# Mutating a minibinder against a Loigolactobacillus DUF2922 protein

The starting design was a 93-residue minibinder set against a DUF2922 domain-containing protein from Loigolactobacillus. All structures and binding outcomes described here were computed, not measured.

Target sequence: MVKTLTLRLHSGEQLILEQVHNVQVITDDAVINTTARNFFNIGAAEQYIITSSCGHTKLHRNDIASVVVN

Starting binder: SQLDTVFLFDFGIQILIEVDDENTLRVYQIDENGNPIPVLEDKPIDPDNSEIPVVLIDDEGRRVHFRFRIFRNPVTGLLDAEALEAVPDPANQ

This is the structural model for those sequences.
């Protein structure tokens, strides 16, 4: 099932990503495909590539202040 | 509509906030192993605007008074959350 992610960055920027069907989690030794609900629980993550209605969005884990999933 | 939120704090605290379709709030603190530890269970809320205080434990074992708001995002119309304050308990020790 697809979800909406509302991401707030430490910069204060808000990103709204709709119809998220996949998140690639990039660690130092692996790429893991997961869901919008579970991606931020992967503790070794360095970057994410989020696939949504807008295409692919690349984010560094350290830039993200909060994640809301609907 | 269900809301899941992960907050990242300077104190090394990560929380998970859930609101179910019956507007019941659950709050968990994520420990260093990734395990959700219940902080607040089964609290009915007003999903359009509620301020929720909780007491969390920082990475040094000290109590922190955390307060957050649940509201409707004006851009999306969906449930959202924001941190309002996180203050160490002055009575720690």
């Amino acid at each position: 099932m697809v979800k909406t992610l509302t991401l707030r960055l430490h910069s204060g920027e808000q990103l709204i990503l709709e119809q998220v069907h996949n998140v690639q989690v990039i660690t130092d030794d692996a790429v893991i495909n997961t869901t919008a609900r579970n991606f931020f629980n992967i503790g070794a993550a360095e970057q994410y590539i989020i696939t949504s209605s807008c295409g692919h969005t690349k984010l560094h884990r350290n830039d993200i202040a909060s994640v809301v999933v609907n | 509509s269900q809301l899941d939120t992960v907050f990242l704090f300077d104190f090394g605290i990560q929380i998970l906030i859930e609101v179910d379709d019956e507007n019941t709030l659950r709050v968990y603190q994520i420990d260093e192993n990734g395990n959700p530890i219940p902080v607040l269970e089964d609290k009915p809320i007003d999903p359009d605007n509620s301020e929720i205080p909780v007491v969390l434990i920082d990475d040094e074992g000290r109590r922190v008074h955390f307060r957050f708001r649940i509201f409707r995002n004006p851009v999306t119309g969906l449930l959202d959350a924001e941190a309002l304050e996180a203050v160490p308990d002055p009575a720690n020790q």

The binder's first strand paired with a target strand, with backbone hydrogen bonds joining its Asp4 and Val6 to target Val69 and Val67. On its seventh strand, Leu78 lay against target Thr4 and Asn70, Leu79 made a backbone hydrogen bond to Asn70, and Asp80 formed a salt bridge with target Arg8. Nearby, binder Val75 and Thr76 covered target Ile16, and Asn73 hydrogen-bonded to target Gln14. Another salt bridge linked binder Glu18 to target Arg37.

Each step mutated one binder residue in the best design so far and was compared with that design.

## Step 1: Gln2Leu

Gln2, at the beginning of the first strand, only grazed target Asn70. With leucine there, the binder was predicted to bind more tightly, and the mutation was kept. Leu2 had no lasting contact with the target, so the contacts did not explain the gain.

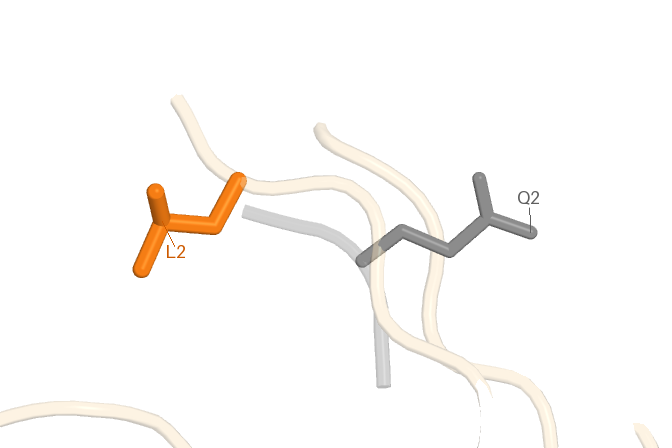
Gln2Leu, with the old binder laid onto the new pose and no target residue near enough to draw; close-ups show the old side chain in gray, the new in orange and target residues in blue. Only one of the repeated predictions is pictured each time, with dashes for its possible hydrogen bonds; only those that persist from model to model count as bonds in the text.

## Step 2: Asp4Ala

By now Asp4, in the first strand, had only a faint contact with target Val69. Alanine increased predicted affinity greatly and was carried forward. Ala4 merely brushed target Val68, Val69 and Asn70, but the pose shifted. Binder Phe7 settled against target Arg37, Phe39 and Val69, while Val75 and Thr76 left target Ile16 and Leu78 left target Thr4. Removing a charged side chain that suits strands poorly may have allowed a better strand pairing.

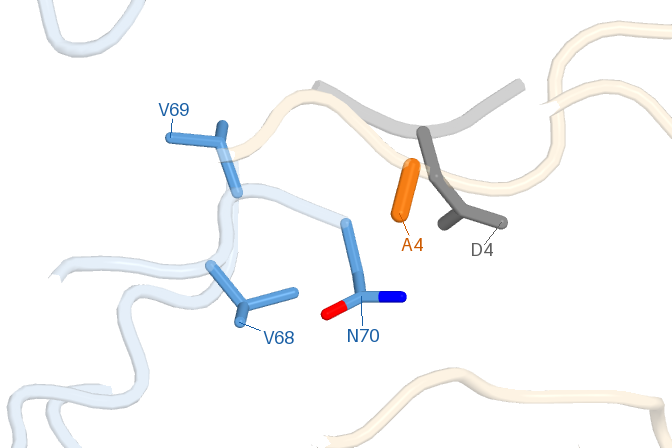
Asp4Ala beside target Val68, Val69 and Asn70.

## Step 3: Thr5Trp

Thr5 hydrogen-bonded to target Arg37 and paired its backbone with target Val69. The tryptophan variant was predicted to bind much more weakly and was dropped. It could not be placed reliably on the target. The large indole ring may simply not fit beside the paired strands.

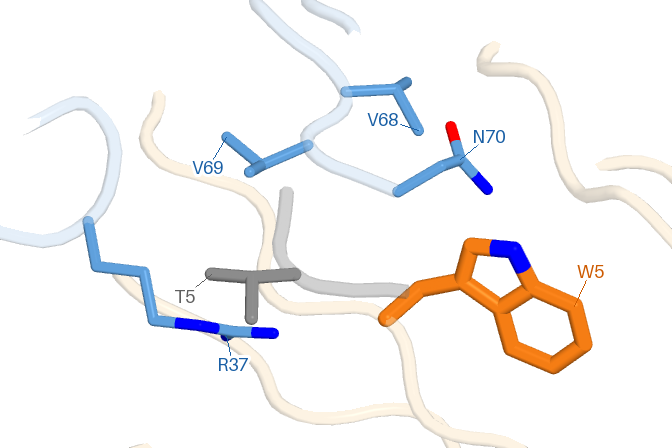
Thr5Trp laid onto the earlier design's pose, with target Arg37, Val68, Val69 and Asn70.

## Step 4: Asp10Asn

Asp10, in the loop after the first strand, rested against target His10 and hydrogen-bonded to it. Predicted affinity decreased sharply with asparagine, so aspartate stayed. Asn10 retained a hydrogen bond to the histidine but lost the close packing. Since the two side chains are nearly the same size, the negative charge probably mattered.

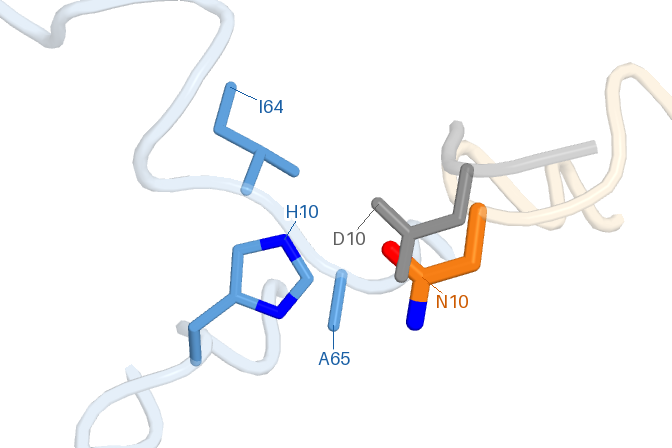
Asp10Asn with target His10, Ile64 and Ala65.

## Step 5: Leu2Gln

Leu2 now lightly touched target Arg37. Restoring the original glutamine left predicted affinity about the same, and leucine was retained. Gln2 found no stable contact, and binder Thr5 lost its hydrogen bond to Arg37. The earlier advantage of leucine was no longer evident with Ala4 present, so a mutation's value can depend on its background.

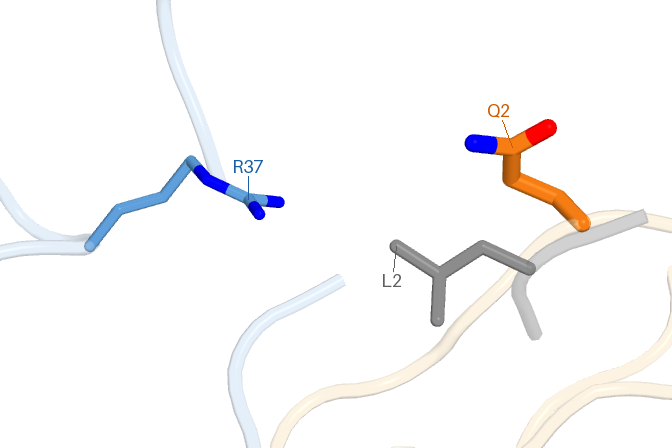
Leu2Gln near target Arg37.

## Step 6: Phe9Asp

Phe9 reached from the loop into a pocket lined by target Phe39, Phe40, Tyr48, Arg61, Ile64 and Val67, and its backbone bonded to target Ala65. With aspartate, the design was predicted to bind more weakly and was set aside.

Asp9 kept the backbone bond, touched Phe40 and formed a salt bridge with Arg61, but left the rest of the pocket. Binder Phe7 also lost target Arg37, Phe39 and Val69. An ion pair apparently could not replace an aromatic ring in this mostly hydrophobic site.

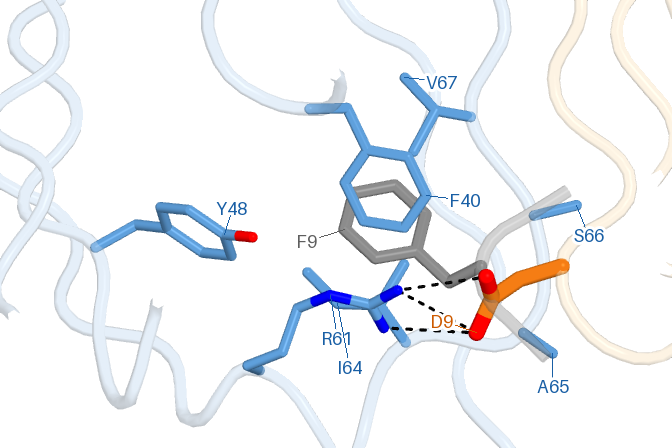
Phe9Asp among target Phe40, Tyr48, Arg61, Ile64 and Val67.

## Step 7: Val6Phe

Val6, in the first strand, sat against target Val68. Phenylalanine brought a large decrease in predicted affinity and was not kept. The variant had no dependable placement on the target. Valine branches at its beta carbon and favors strands, so the ring may have been a poorer match in both shape and backbone preference.

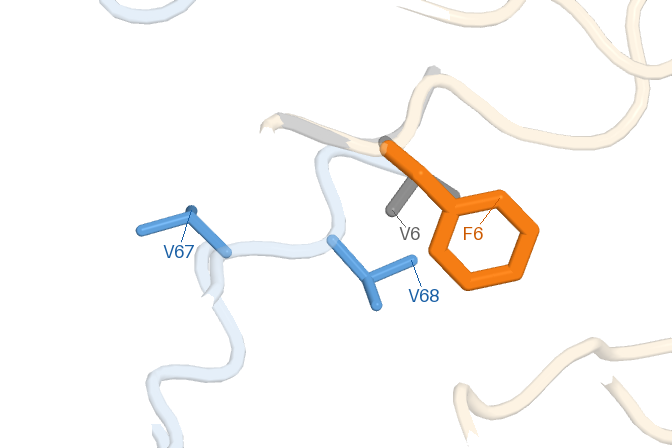
Val6Phe beside target Val67 and Val68.

## Step 8: Asp10Trp

Asp10 still held target His10 through packing and a hydrogen bond. Tryptophan at this position was predicted to make binding far weaker and was discarded. Trp10 made no persistent target contact, and the pose moved. Binder Phe7 lost target Arg37 and Val67, and Phe9 lost target Phe39, although some starting contacts returned, such as Thr76 with target Ile16. A bulky neutral ring seemed unable to stand in for the short acid.

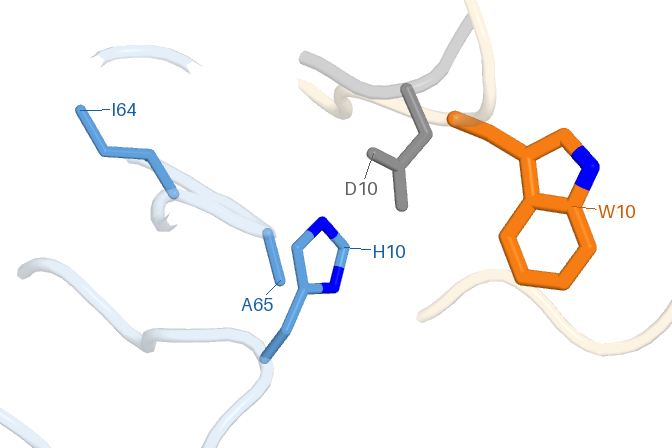
Asp10Trp with target His10, Ile64 and Ala65.

## Step 9: Leu3Tyr

Leu3, early in the first strand, just reached target Asn70. Predicted affinity increased with tyrosine, and this became the best design so far. Tyr3 made only light contacts with target Arg37, Val69 and Asn70, while binder Ala4 moved up against Asn70. Tyrosine may have helped seat this end of the strand, though such faint contacts left the reason uncertain.

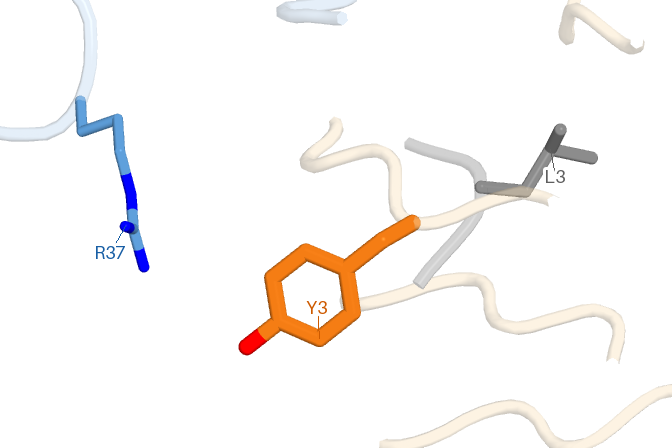
Leu3Tyr near target Arg37.

## Step 10: Ala81Gln

Ala81, in the seventh strand, skimmed target Val68. The glutamine variant was predicted to bind much more weakly, so alanine remained. No trustworthy pose emerged. A light contact need not mean spare room, and the longer polar side chain may have crowded the target.

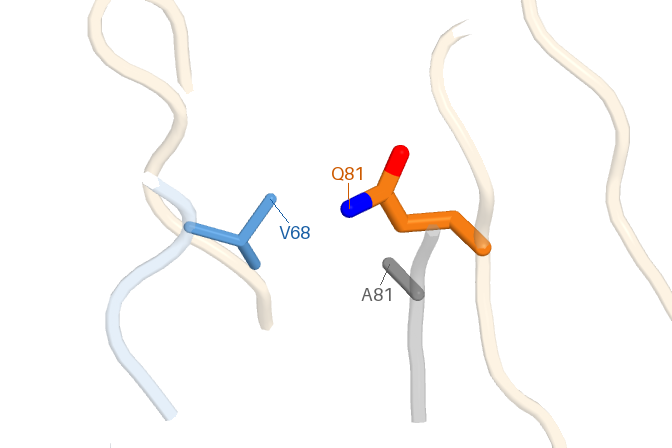
Ala81Gln beside target Val68.

## Step 11: Val6Ser

Val6 still leaned on target Val68. Exchanging it for serine decreased predicted affinity steeply, and the variant was abandoned. As with phenylalanine, the binder's position was uncertain. With both a smaller and a larger residue disfavored, the site probably depended on valine's compact, branched, hydrophobic shape.

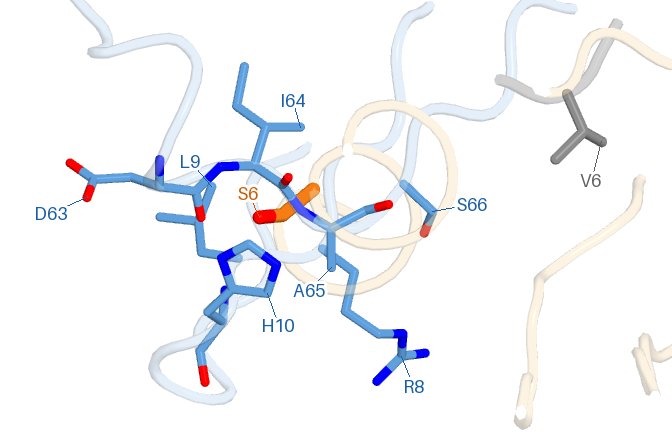
Val6Ser laid onto the earlier design's pose, with target residues including Arg8, His10, Ile64 and Ser66.

## Step 12: Asp10Glu

Asp10 remained hydrogen-bonded to target His10 and in close contact with it. With glutamate the binder was predicted to bind more weakly, and the mutation was not adopted. Glu10 lost the hydrogen bond and only brushed target His10 and Ala65. The decrease was milder than for asparagine or tryptophan, suggesting that charge helped but that aspartate's shorter reach was also needed.

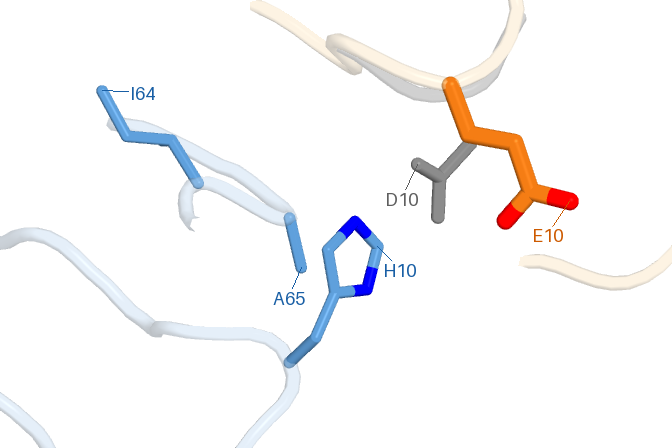
Asp10Glu with target His10, Ile64 and Ala65.

## Step 13: Ile13Val

Ile13, in the second strand, made glancing contact with target Phe40. Valine left predicted affinity essentially unchanged, and isoleucine stayed. Val13 touched Phe40 just as lightly, so the extra carbon of isoleucine apparently contributed little.

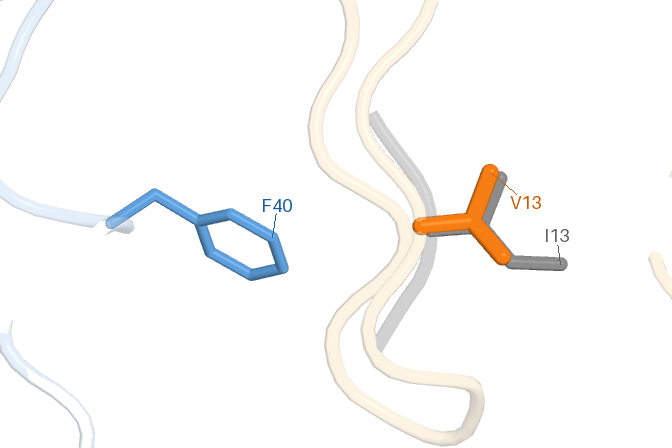
Ile13Val near target Phe40.

## Step 14: Leu8Phe

Leu8, in the first strand, lay loosely by target Phe40, Ala65 and Ser66. Predicted affinity decreased with phenylalanine, which was not carried forward. Phe8 pressed against Ser66, and binder Phe9 gained contact with Ala65 and Ser66, but Phe7 lost its packing against target Phe39, Val67 and Val69. The new ring may have gained its contact at the expense of a more useful neighbor.

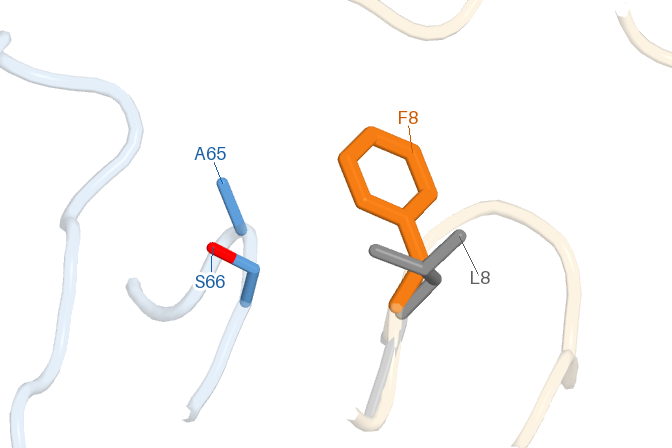
Leu8Phe beside target Ala65 and Ser66.

## Step 15: Phe7Leu

Phe7, in the first strand, nestled among target Arg37, Phe39, Phe40, Val67 and Val69, and paired its backbone with Val67. Leucine made no appreciable difference to predicted affinity, and phenylalanine was retained. Leu7 gave up Arg37 and Val69 but preserved the backbone bond and the contacts with Phe39, Phe40 and Val67. Covering that hydrophobic patch seemed to matter more than being aromatic.

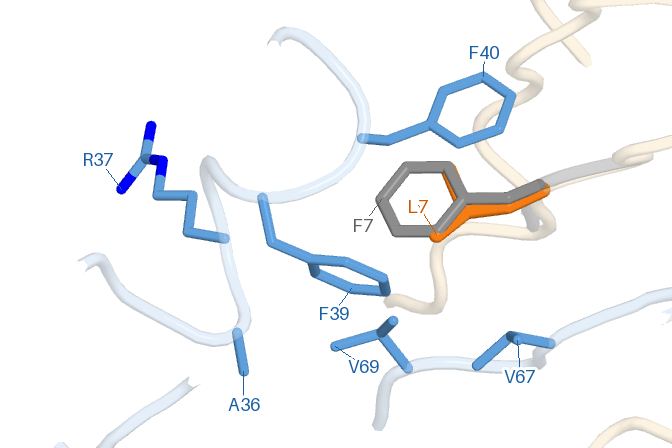
Phe7Leu among target Arg37, Phe39, Phe40, Val67 and Val69.

## Step 16: Thr5Ile

At this stage Thr5 paired its backbone with target Val69 but no longer hydrogen-bonded to target Arg37. The isoleucine variant was predicted to bind more tightly and became the best design so far.

Ile5 kept the pairing and lay against Arg37. Binder Tyr3 gained a backbone hydrogen bond to target Asn70, and Phe9 added contacts with target Ala65 and Ser66. Binder Ala4 and Asp80 lost their interactions with Asn70, and Glu82 lost a salt bridge with target Arg8. Unlike tryptophan, isoleucine retains threonine's compact branching, and it probably offered a better surface for arginine's hydrocarbon stem.

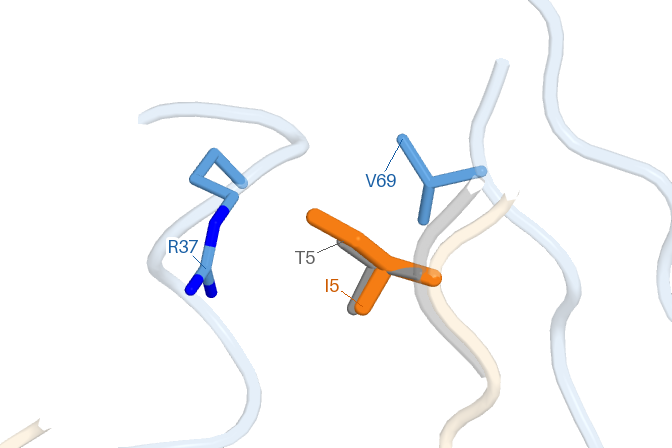
Thr5Ile with target Arg37 and Val69.

## Step 17: Phe9Lys

Phe9 filled the pocket formed by target Phe39, Phe40, Tyr48, Arg61 and Ile64 through Val67, with its backbone bonded to Ala65. Lysine caused a large decrease in predicted affinity and was rejected.

Lys9 left the pocket, lost the backbone bond and lay against target His10, while binder Asp10 lost its packing there. Both charges tried at this position were disfavored. Lysine may have fared worse because target Arg61, a partner for aspartate, would repel it.

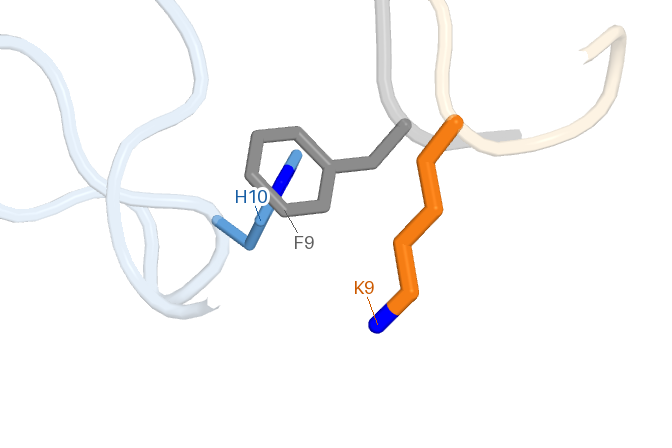
Phe9Lys near target His10, with the old binder laid onto the new pose.

## Step 18: Val6Trp

Val6 continued to rest on target Val68. With tryptophan, the design was predicted to bind far more weakly, and valine was kept. The pose shifted, bringing Trp6 against target Ser66 and binder Leu2 against Val68. Binder Ile5 lost target Arg37 and its pairing with target Val69, and Tyr3 lost its backbone bond to target Asn70. The strand appeared to have slipped out of register, again suggesting a need for valine's shape.

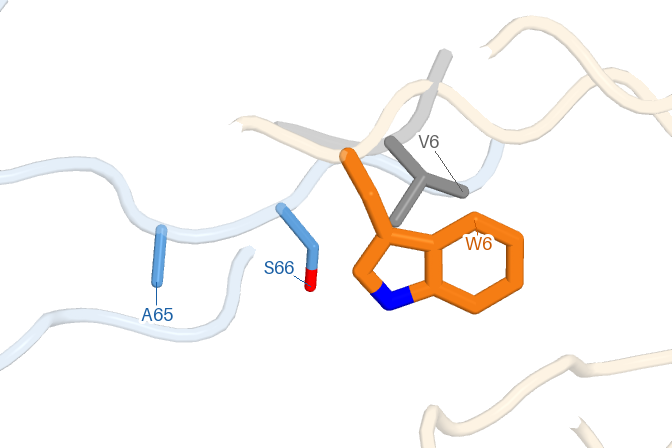
Val6Trp near target Ala65 and Ser66, with the old binder laid onto the new pose.

## The final design

The best design overall came from step 16 and carried Gln2Leu, Leu3Tyr, Asp4Ala and Thr5Ile. It was predicted to bind much more tightly than the starting design, and its interface was modelled with confidence.

Final binder: SLYAIVFLFDFGIQILIEVDDENTLRVYQIDENGNPIPVLEDKPIDPDNSEIPVVLIDDEGRRVHFRFRIFRNPVTGLLDAEALEAVPDPANQ

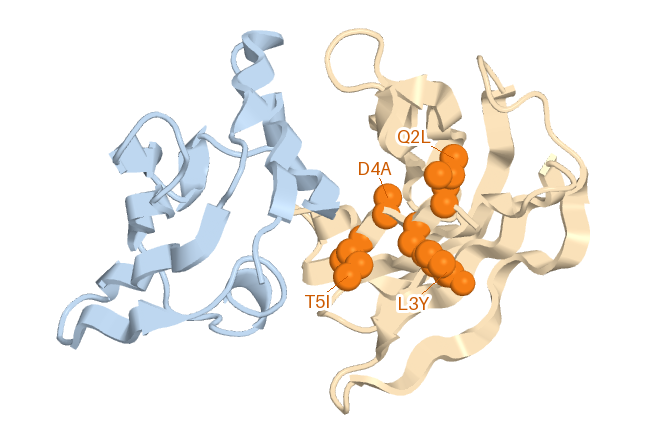
The final complex, with the target in pale blue, the binder in pale orange and the side chains that differ from the start as orange spheres.

## What this target wants from a binder

The predictions favored a binder strand paired with the target's Ala65 to Asn70 segment, with backbone bonds from binder positions 3, 5, 7 and 9. Along that strand they favored tyrosine over leucine at 3, alanine over aspartate at 4, isoleucine at 5 against target Arg37, and valine at 6 against target Val68. Position 7 accepted phenylalanine or leucine over target Phe39, Phe40 and Val67. In the loop, the preferred residues were phenylalanine at 9, filling the hydrophobic pocket, and aspartate at 10, meeting target His10. Positions 2 and 13 appeared more forgiving.

Binder Gln14 also met target Arg37, Phe40 and Asn41, while Val75, Thr76 and Leu78 through Glu82 engaged target Thr4, Arg8, Ile16 and Asn70. Of these, only position 81 was tested, and alanine was favored over glutamine.

The predictions argued against tryptophan at 5, aromatic rings at 6 or 8, serine at 6, a charge at 9, and a neutral or longer replacement for Asp10.